# Reading a minibinder interface, substitution by substitution: a PEP-CTERM domain protein

The target was a PEP-CTERM sorting domain-containing protein from Phycisphaerales; the chain shown may be only one domain of it. The binder was a 73-residue minibinder.

Target sequence: MNTFQTASCATLALGVSAGTASAQTWPQVDGPMEHVMISFDGTAVTSHADFASPPEMKNYGESYTPPADVLDGKFYSSQFGFLADGFISLDAGTAIWIEMTSATPGLEVYEGGMRMMRDMHTYAPIFGTDGSDTTWKWNGMMHHPWFAATNPGNYSADFNIYIGDEITGAALSGYVPSTVTLEWVTVPAPTSASILGLGGLVGMRRRRH

Starting binder sequence: MIELRDAFRDTARMMISYYRANPGNKEIERDMADYVAFLKKRGLFDMEPSDLLKMTEEEIEELIEEIMEKFAA

Predicted structure:
């Protein structure tokens, strides 16, 4: 007696259960990478960001898979990132820290990483967002935070990049820090406006009757 | 003395490995092109991103170490 493949029914049931899981939706990684280049010569931190125009924060009107749902319905960009410009050698017990020392009200920042791996980011609040520390320890890897805002407008933030105690982040004497200013502008996502414009023209013609 | 060179190597390895694992993904292709442009500007790379898709894992690791050696020089 051959068994009818009841495993096929169980497999279909498991497939249906898997099919009821929400499709994952991760934040968009639009626009080119724009790096804050960081170097250290043993005494002084040097940094610069060479962007031709402020990166655009876009609101796609989307809801995202947790923990990325901190970006739901917001203008955001991950274009800026921190990148080592050369090899960095640190004294024992020290680390490179980054502090957001000022920002346009309403700017939010969430922990990212490499943009390619957005489904593995923590999206934890950083740089003062949600009462988080304004200082953040940089481990030397390329890191693109998620910069976000609920309200449209122009945004800027000042960062201080410094040598601090590897545990506490307290700035250490005998080193020279570096500062950099980053800027953003909010724009609507371009795809929605284009589709609505074309659809509206066709609809108006038909309404004459 | 703590060296952050492992972070640079890990960045390069992860960028290249993720690119090779996801052929045809336009977002990944753009980010890889941007990263390659950075490496080329520094004299660390002289290939095109598409050349990375034709290499073995062993060849990729050798390439990464060549980049590291050039960066140290």
């Amino acid at each position: 007696m051959n068994t009818f493949q009841t495993a096929s029914c169980a497999t279909l049931a498991l497939g249906v259960s898997a099919g009821t899981a929400s499709a994952q939706t991760w934040p968009q990684v639009d626009g080119p990478m724009e790096h804050v280049m960081i170097s250290f010569d043993g005494t002084a931190v040097t940094s610069h960001a060479d962007f031709a125009s402020p990166p655009e924060m876009k609101n796609y009107g989307e809801s995202y898979t947790p923990p990325a749902d901190v970006l739901d319905g917001k203008f955001y960009s991950s274009q800026f990132g921190f990148l080592a410009d050369g090899f960095i050698s640190l004294d024992a017990g020290t680390a490179i820290w980054i502090e957001m020392t000022s920002a346009t009200p309403g700017l939010e920042v969430y922990e990212g990483g490499m943009r390619m791996m957005r489904d593995m980011h923590t999206y934890a609040p950083i740089f003062g967002t949600d009462g988080s520390d304004t200082t953040w320890k940089w481990n030397g890897m390329m890191h693109h935070p998620w910069f976000a805002a609920t309200n449209p407008g122009n945004y800027s933030a000042d960062f201080n990049i410094y040598i601090g105690d590897e545990i506490t982040g307290a700035a250490l004497s005998g080193y020279v820090p570096s500062t950099v200013t980053l800027e953003w502008v909010t724009v609507p996502a371009p795809t929605s406006a284009s589709i609505l414009g074309l659809g509206g023209l066709v609809g108006m013609r038909r309404r004459r009757h | 003395m703590i060296e952050l060179r492992d972070a640079f190597r890990d960045t390069a390895r992860m960028m290249i490995s993720y690119y090779r694992a996801n052929p045809g993904n336009k977002e990944i292709e753009r980010d890889m092109a941007d990263y390659v442009a950075f490496l080329k500007k520094r004299g660390l790379f002289d290939m095109e991103p598409s050349d990375l898709l034709k290499m073995t894992e062993e060849e990729i690791e050798e390439l990464i170490e060549e980049i590291m050696e050039k960066f140290a020089a």

Every structure and every binding outcome described here was computed, not measured in a laboratory.

## The site

The target's binding surface combined strand residues (His35, Met37, His48, Leu83, Ala84, Ile96) with several loops. It was rich in methionine: Met33, Met114, Met116, Met117, Met141 and Met142 all lay in those loops. Charged residues sat among them, notably Asp85, Arg115 and Arg118.

The starting binder met this surface with four segments. Its N-terminal loop ran beside target residues 88 to 90, where the backbones of Ile2 and Leu4 hydrogen-bonded with Leu90 and Ile88. Helix 1 placed Met14, Met15 and Tyr18 against the target's methionines. Helix 2 supplied most of the charge pairing: Glu27 with Arg118, Asp31 with Arg115, and Arg42 with Asp85. Helix 4 covered Phe87 with Met68, Phe71 and Ala72.

This design was the first baseline. A mutant replaced it only when predicted to bind better.

## p.Glu3Asp/p.Arg5Glu/p.Ile28Leu/p.Asp31Asn

Upon p.Glu3Asp/p.Arg5Glu/p.Ile28Leu/p.Asp31Asn, the complex with the target was predicted to form far less readily, so the baseline stayed as it was. Before the change, binder Arg5 lay against Phe87, Ile28 against Met116, and Asp31 against Met33 while forming a salt bridge with Arg115. Glu3, in the loop, made only slight contact with Ile88 and Ser89. The mutant's interface was not modelled reliably enough to read new contacts. One plausible contributor was the loss of charge at position 31, since neutral Asn cannot form a salt bridge with Arg115, but the four substitutions were not separated.

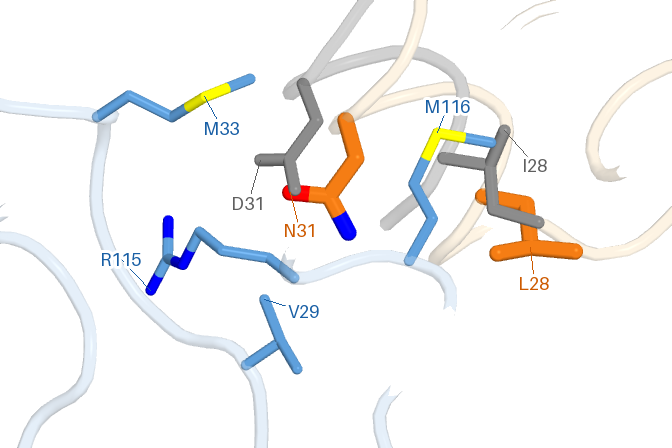
Close-up of p.Asp31Asn and p.Ile28Leu near target residues Val29, Met33, Arg115 and Met116, with the old side chains gray, the new ones orange and the target's residues blue. Only one of the repeated predictions is pictured each time, with dashes for its possible hydrogen bonds; the description keeps to bonds found in a majority of the models.

## p.Arg5Phe/p.Asp10Met/p.Tyr18Lys/p.Asp31Phe

Now, when it came to p.Arg5Phe/p.Asp10Met/p.Tyr18Lys/p.Asp31Phe, binding to the target was predicted to get much worse, and the baseline was kept. On helix 1, Phe5 still met Phe87, Met10 only grazed Met141, and Lys18 stayed against Met116 and Met117 but lost Tyr18's hydrogen bond to the backbone of Met116. On helix 2, Phe31 touched Val29, Arg115 and Met116, yet the salt bridge with Arg115 was gone. Unchanged Phe8, Thr11 and Met14 also lost contacts. Phe31 gained neighbors but had no charge to offer Arg115, which may have contributed to the drop.

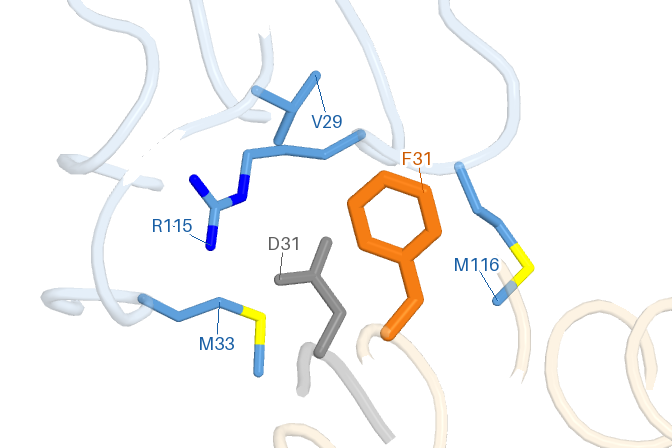
Close-up of p.Asp31Phe near target residues Val29, Met33, Arg115 and Met116.

## p.Met1Leu/p.Ala72Pro

If p.Met1Leu/p.Ala72Pro were tested, it was expected to come out level with the running best, so the baseline did not change. Met1 had rested on Ser89 from the N-terminal loop; Leu1 touched Ser89, Leu90, Asp91 and Ala92, all lightly. In helix 4, Ala72 had sat against Phe87, and Pro72 made a weaker contact there. Glu27 also lost its contact with Val29. One hydrophobic residue had replaced another at position 1, which may be why little changed there.

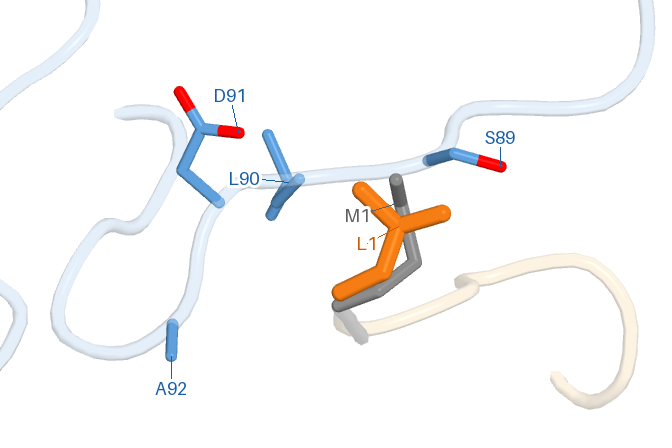
Close-up of p.Met1Leu near target residues Ser89, Leu90, Asp91 and Ala92.

## p.Glu3Asn

Upon p.Glu3Asn, the complex with the target was predicted to form more readily, and this mutant became the new baseline. Position 3 lay in the N-terminal loop. Glu3 had touched Ile88 and Ser89 only lightly, and Asn3 did the same, so the contacts do not explain the gain. The clearest chemical difference was the removal of a negative charge. That may have suited a stretch of target that carries acidic residues of its own, Asp85 and Asp91.

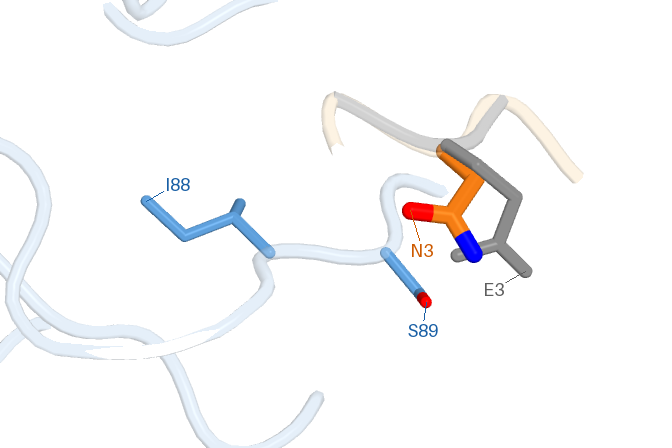
Close-up of p.Glu3Asn near target residues Ile88 and Ser89.

## p.Arg42His

Now, when it came to p.Arg42His, binding to the target was predicted to get worse, so the Asn3 baseline was retained. Arg42, on helix 2, had formed a salt bridge with Asp85. His42 still reached Asp85, but through a hydrogen bond. Histidine is mostly uncharged at neutral pH, so it probably answered the aspartate's negative charge less well than arginine did.

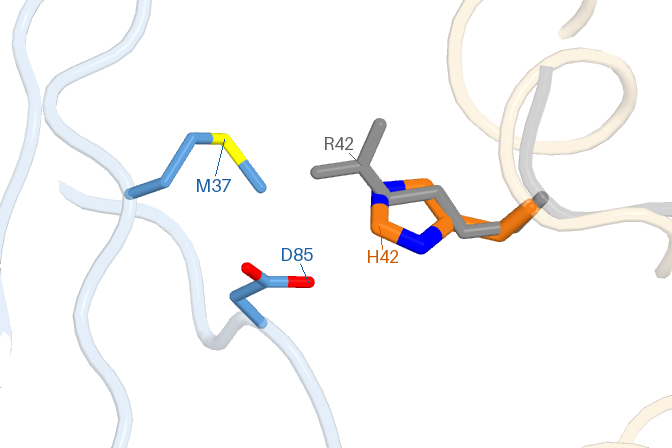
Close-up of p.Arg42His near target residues Met37 and Asp85.

## p.Asp34Ser

If p.Asp34Ser were tested, it was expected to come out level with the running best, and the baseline stayed in place. From helix 2, the side chain of Asp34 had hydrogen-bonded to the backbone of Met33 and rested on Pro32. The shorter Ser34 kept only a slight contact with Met33. Losing a hydrogen bond might have been expected to cost something, and the contacts do not show what made up for it.

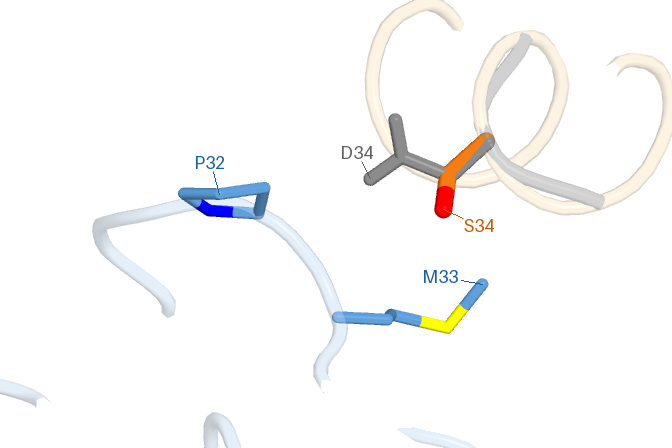
Close-up of p.Asp34Ser near target residues Pro32 and Met33.

## p.Leu4Met/p.Arg5Leu/p.Phe8Gln/p.Phe38Ile

Upon p.Leu4Met/p.Arg5Leu/p.Phe8Gln/p.Phe38Ile, the complex with the target was predicted to form more readily, and all four substitutions were carried into a new baseline. In the loop, Met4 kept its backbone hydrogen bond with Ile88 and its contacts with Ile88 and Leu90, and added Asn139 and Gly140. On helix 1, Leu5 still met Phe87, while Gln8 exchanged Phe87 for Ala84 and a side-chain hydrogen bond to the backbone of Gly86. On helix 2, residue 38 stayed on Leu83 but moved from Met37 to His35.

Asn3 now rested on Phe87 and Ser89, although Met68 and Phe71 let go of Phe87. Methionine's long, flexible side chain may have helped it reach the extra residues, but the gain belonged to the group and cannot be assigned to one member.

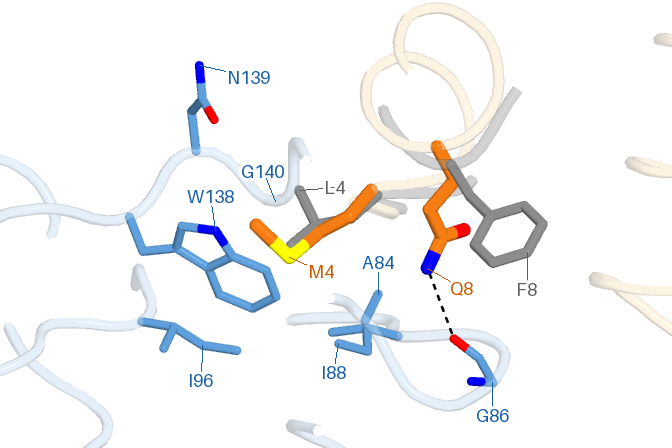
Close-up of p.Leu4Met and p.Phe8Gln near target residues Ala84, Gly86, Ile88, Ile96, Trp138, Asn139 and Gly140.

## p.Met1Lys/p.Tyr18Phe

Now, when it came to p.Met1Lys/p.Tyr18Phe, binding to the target was predicted to stay where it was, so neither substitution was kept. Lys1 gave up Met1's contact with Ser89 and formed a salt bridge with Asp91. On helix 1, Tyr18 had touched Met116 and Met117 in this baseline, without its earlier hydrogen bond; Phe18 touched only Met116. The new charge pair may have been offset by the contacts lost, but the pairing of substitutions leaves that open.

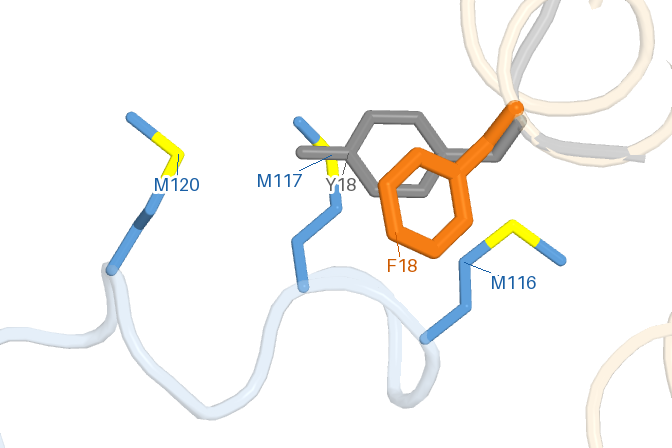
Close-up of p.Tyr18Phe near target residues Met116, Met117 and Met120.

## p.Ile2Val

If p.Ile2Val were tested, it was expected to come out level with the running best, and the baseline was unchanged. Position 2 paired with Leu90 through its backbone, and Val2 kept that hydrogen bond. Nearby, Met4 exchanged Leu90 and Asn139 for Ile96, and Phe71 regained Phe87. Valine is only slightly smaller than isoleucine and equally nonpolar, which fits the small effect.

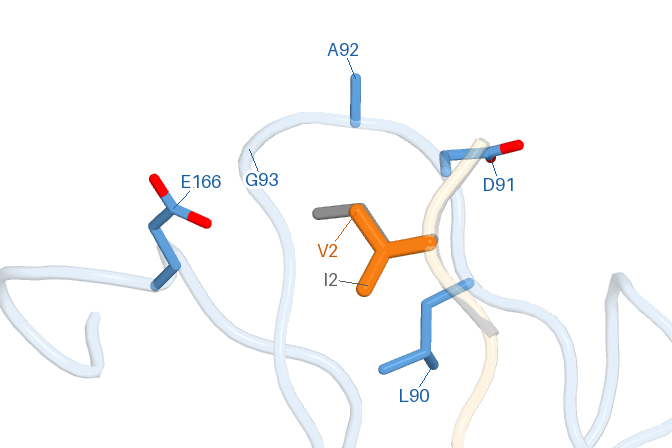
Close-up of p.Ile2Val near target residues Leu90, Asp91, Ala92, Gly93 and Glu166.

## p.Gln8Phe

Upon p.Gln8Phe, the complex with the target was predicted to form as readily, so Gln8 remained in the baseline. The substitution removed the hydrogen bond to the backbone of Gly86 and left Phe8 in light contact with Ala84 and Gly140. The loop shifted its contacts too: Ile2 lost its backbone hydrogen bond with Leu90 but met Lys137 and Asn139, while Asn3 lost Phe87 and Ser89. Phe71 gained Phe87. These gains may have balanced the losses, though the contacts alone cannot establish it.

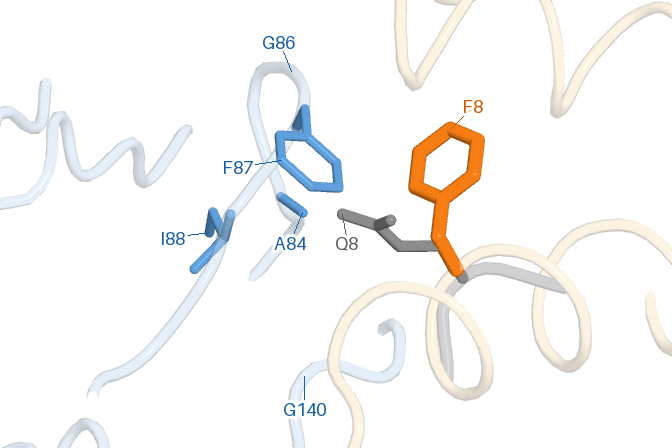
Close-up of p.Gln8Phe near target residues Ala84, Gly86, Phe87, Ile88 and Gly140.

## p.Met1Phe/p.Tyr18Lys

Now, when it came to p.Met1Phe/p.Tyr18Lys, binding to the target was predicted to hold steady, and the baseline was kept. Phe1 moved from Ser89 to Asp91. Lys18 remained against Met116 and Met117, as Tyr18 had been. Met4 gained Ile96, while Arg42 lost its packing against Asp85. Lysine's long hydrocarbon portion may explain how a charged residue could keep company with two methionines.

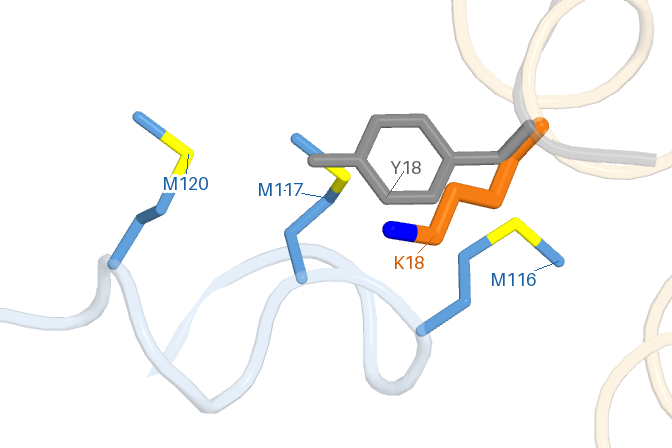
Close-up of p.Tyr18Lys near target residues Met116, Met117 and Met120.

## p.Asp34Gln

If p.Asp34Gln were tested, it was expected to come out level with the running best, so Asp34 stayed. Gln34 preserved the side-chain hydrogen bond to the backbone of Met33 and the contact with Met33, and added Pro32. Elsewhere on helix 2, Ile38 lost His35. Gln is polar but uncharged, so a negative charge was probably not essential here.

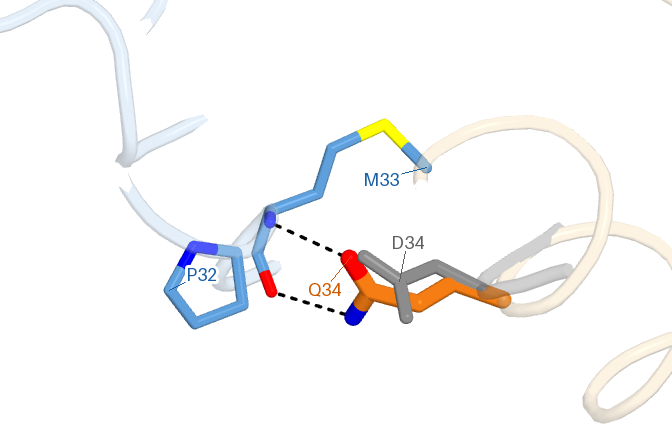
Close-up of p.Asp34Gln near target residues Pro32 and Met33.

## p.Met4Thr

Upon p.Met4Thr, the complex with the target was predicted to form less readily, and Met4 was retained in the baseline. Thr4 kept the backbone hydrogen bond with Ile88 and still touched that residue, but lost Leu90, Asn139 and Gly140. Neighboring Asn3 also lost Ser89. Threonine is shorter and more polar than methionine, so it probably filled this hydrophobic stretch less well.

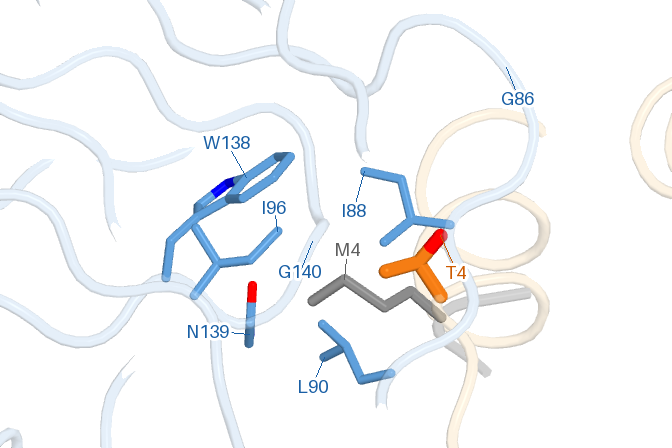
Close-up of p.Met4Thr near target residues Gly86, Ile88, Leu90, Ile96, Trp138, Asn139 and Gly140.

## p.Asp31Tyr

Now, when it came to p.Asp31Tyr, binding to the target was predicted to get much worse, so the baseline stood. Asp31 had touched Met33 and formed the salt bridge with Arg115 from helix 2. The model gave no dependable placement for the mutant, so its new contacts cannot be described. Here position 31 was changed alone, and the likely reason is that tyrosine, normally neutral, could not replace aspartate's charge opposite Arg115.

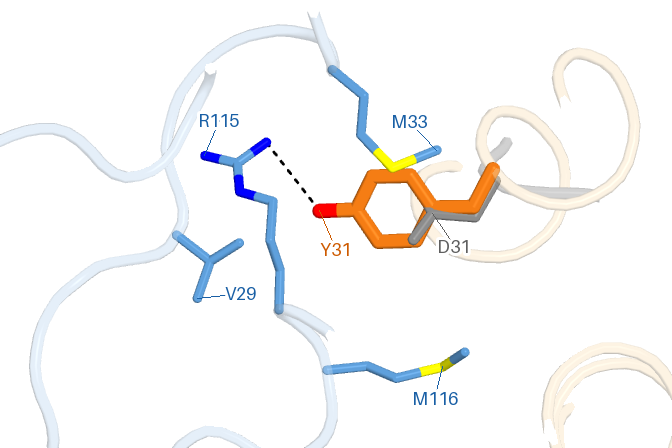
Close-up of p.Asp31Tyr near target residues Val29, Met33, Arg115 and Met116.

## p.Tyr18Phe/p.Phe71Ile

If p.Tyr18Phe/p.Phe71Ile were tested, it was expected to come out ahead of the running best, and both substitutions entered the baseline. Phe18 touched Met117 but no longer Met116. On helix 4, Ile71 kept Gly86 and added Phe87. Met4 gave up Leu90 and Asn139 for Ile96. The contacts do not settle the cause: Phe71 had regained Phe87 in the p.Ile2Val and p.Gln8Phe mutants without a predicted gain, and p.Tyr18Phe had already appeared beside p.Met1Lys with no net change. The credit belongs to the pair.

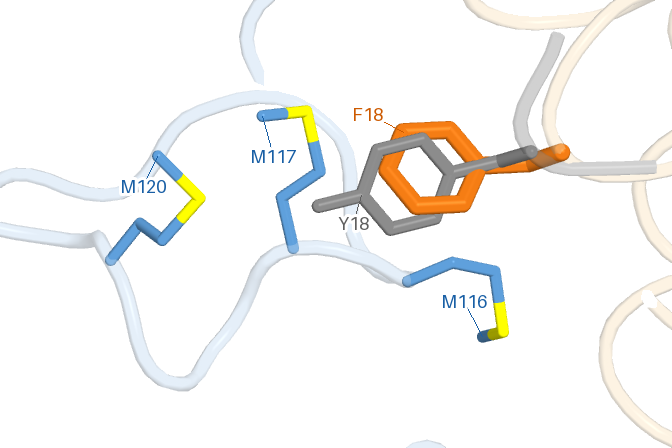
Close-up of p.Tyr18Phe near target residues Met116, Met117 and Met120.

## The best design

The p.Tyr18Phe/p.Phe71Ile mutant was the best overall, and its predicted binding was far better than the starting design's. It carried seven substitutions: p.Glu3Asn, p.Leu4Met, p.Arg5Leu, p.Phe8Gln, p.Tyr18Phe, p.Phe38Ile and p.Phe71Ile.

Final binder sequence: MINMLDAQRDTARMMISFYRANPGNKEIERDMADYVAILKKRGLFDMEPSDLLKMTEEEIEELIEEIMEKIAA

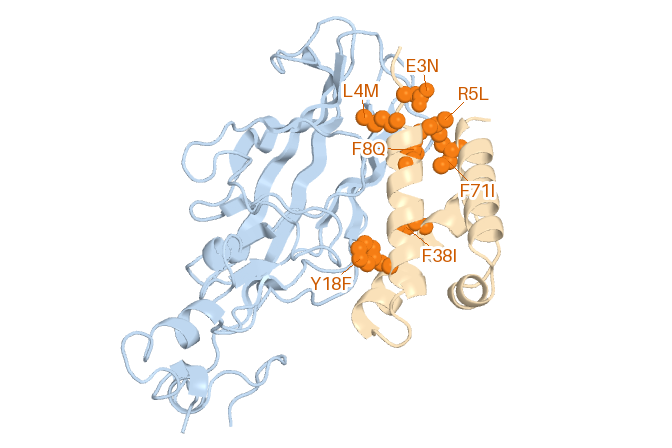
The whole final complex, with the target pale blue, the binder pale orange, and the side chains that differ from the start shown as orange spheres.

## What this target wants from a binder

The predictions most clearly favored keeping a negative charge at binder position 31, opposite Arg115. Tyr alone brought a large predicted loss, and Asn and Phe did so within larger groups. A full positive charge at position 42, facing Asp85, was also favored over histidine.

In the N-terminal loop, the predictions favored neutral Asn over Glu at position 3, and a long hydrophobic side chain at position 4, where Thr did worse. Positions 1 and 2 tolerated the changes tried.

Position 18 faced methionines and accepted Tyr, Phe or Lys in some combinations. Position 34 tolerated Ser and Gln, and position 8 accepted Gln or Phe. Leu5, Ile38 and Ile71 arrived only in successful groups, so their separate value is unknown. Thr11, Met14, Met15, Glu27 and Arg30 made contacts in the final model but were never varied.

For this site, then, the predictions favor preserving the charge pairs with Arg115 and Asp85, keeping a long nonpolar residue at position 4, and avoiding neutral replacements for Asp31, even those that gain new neighbors.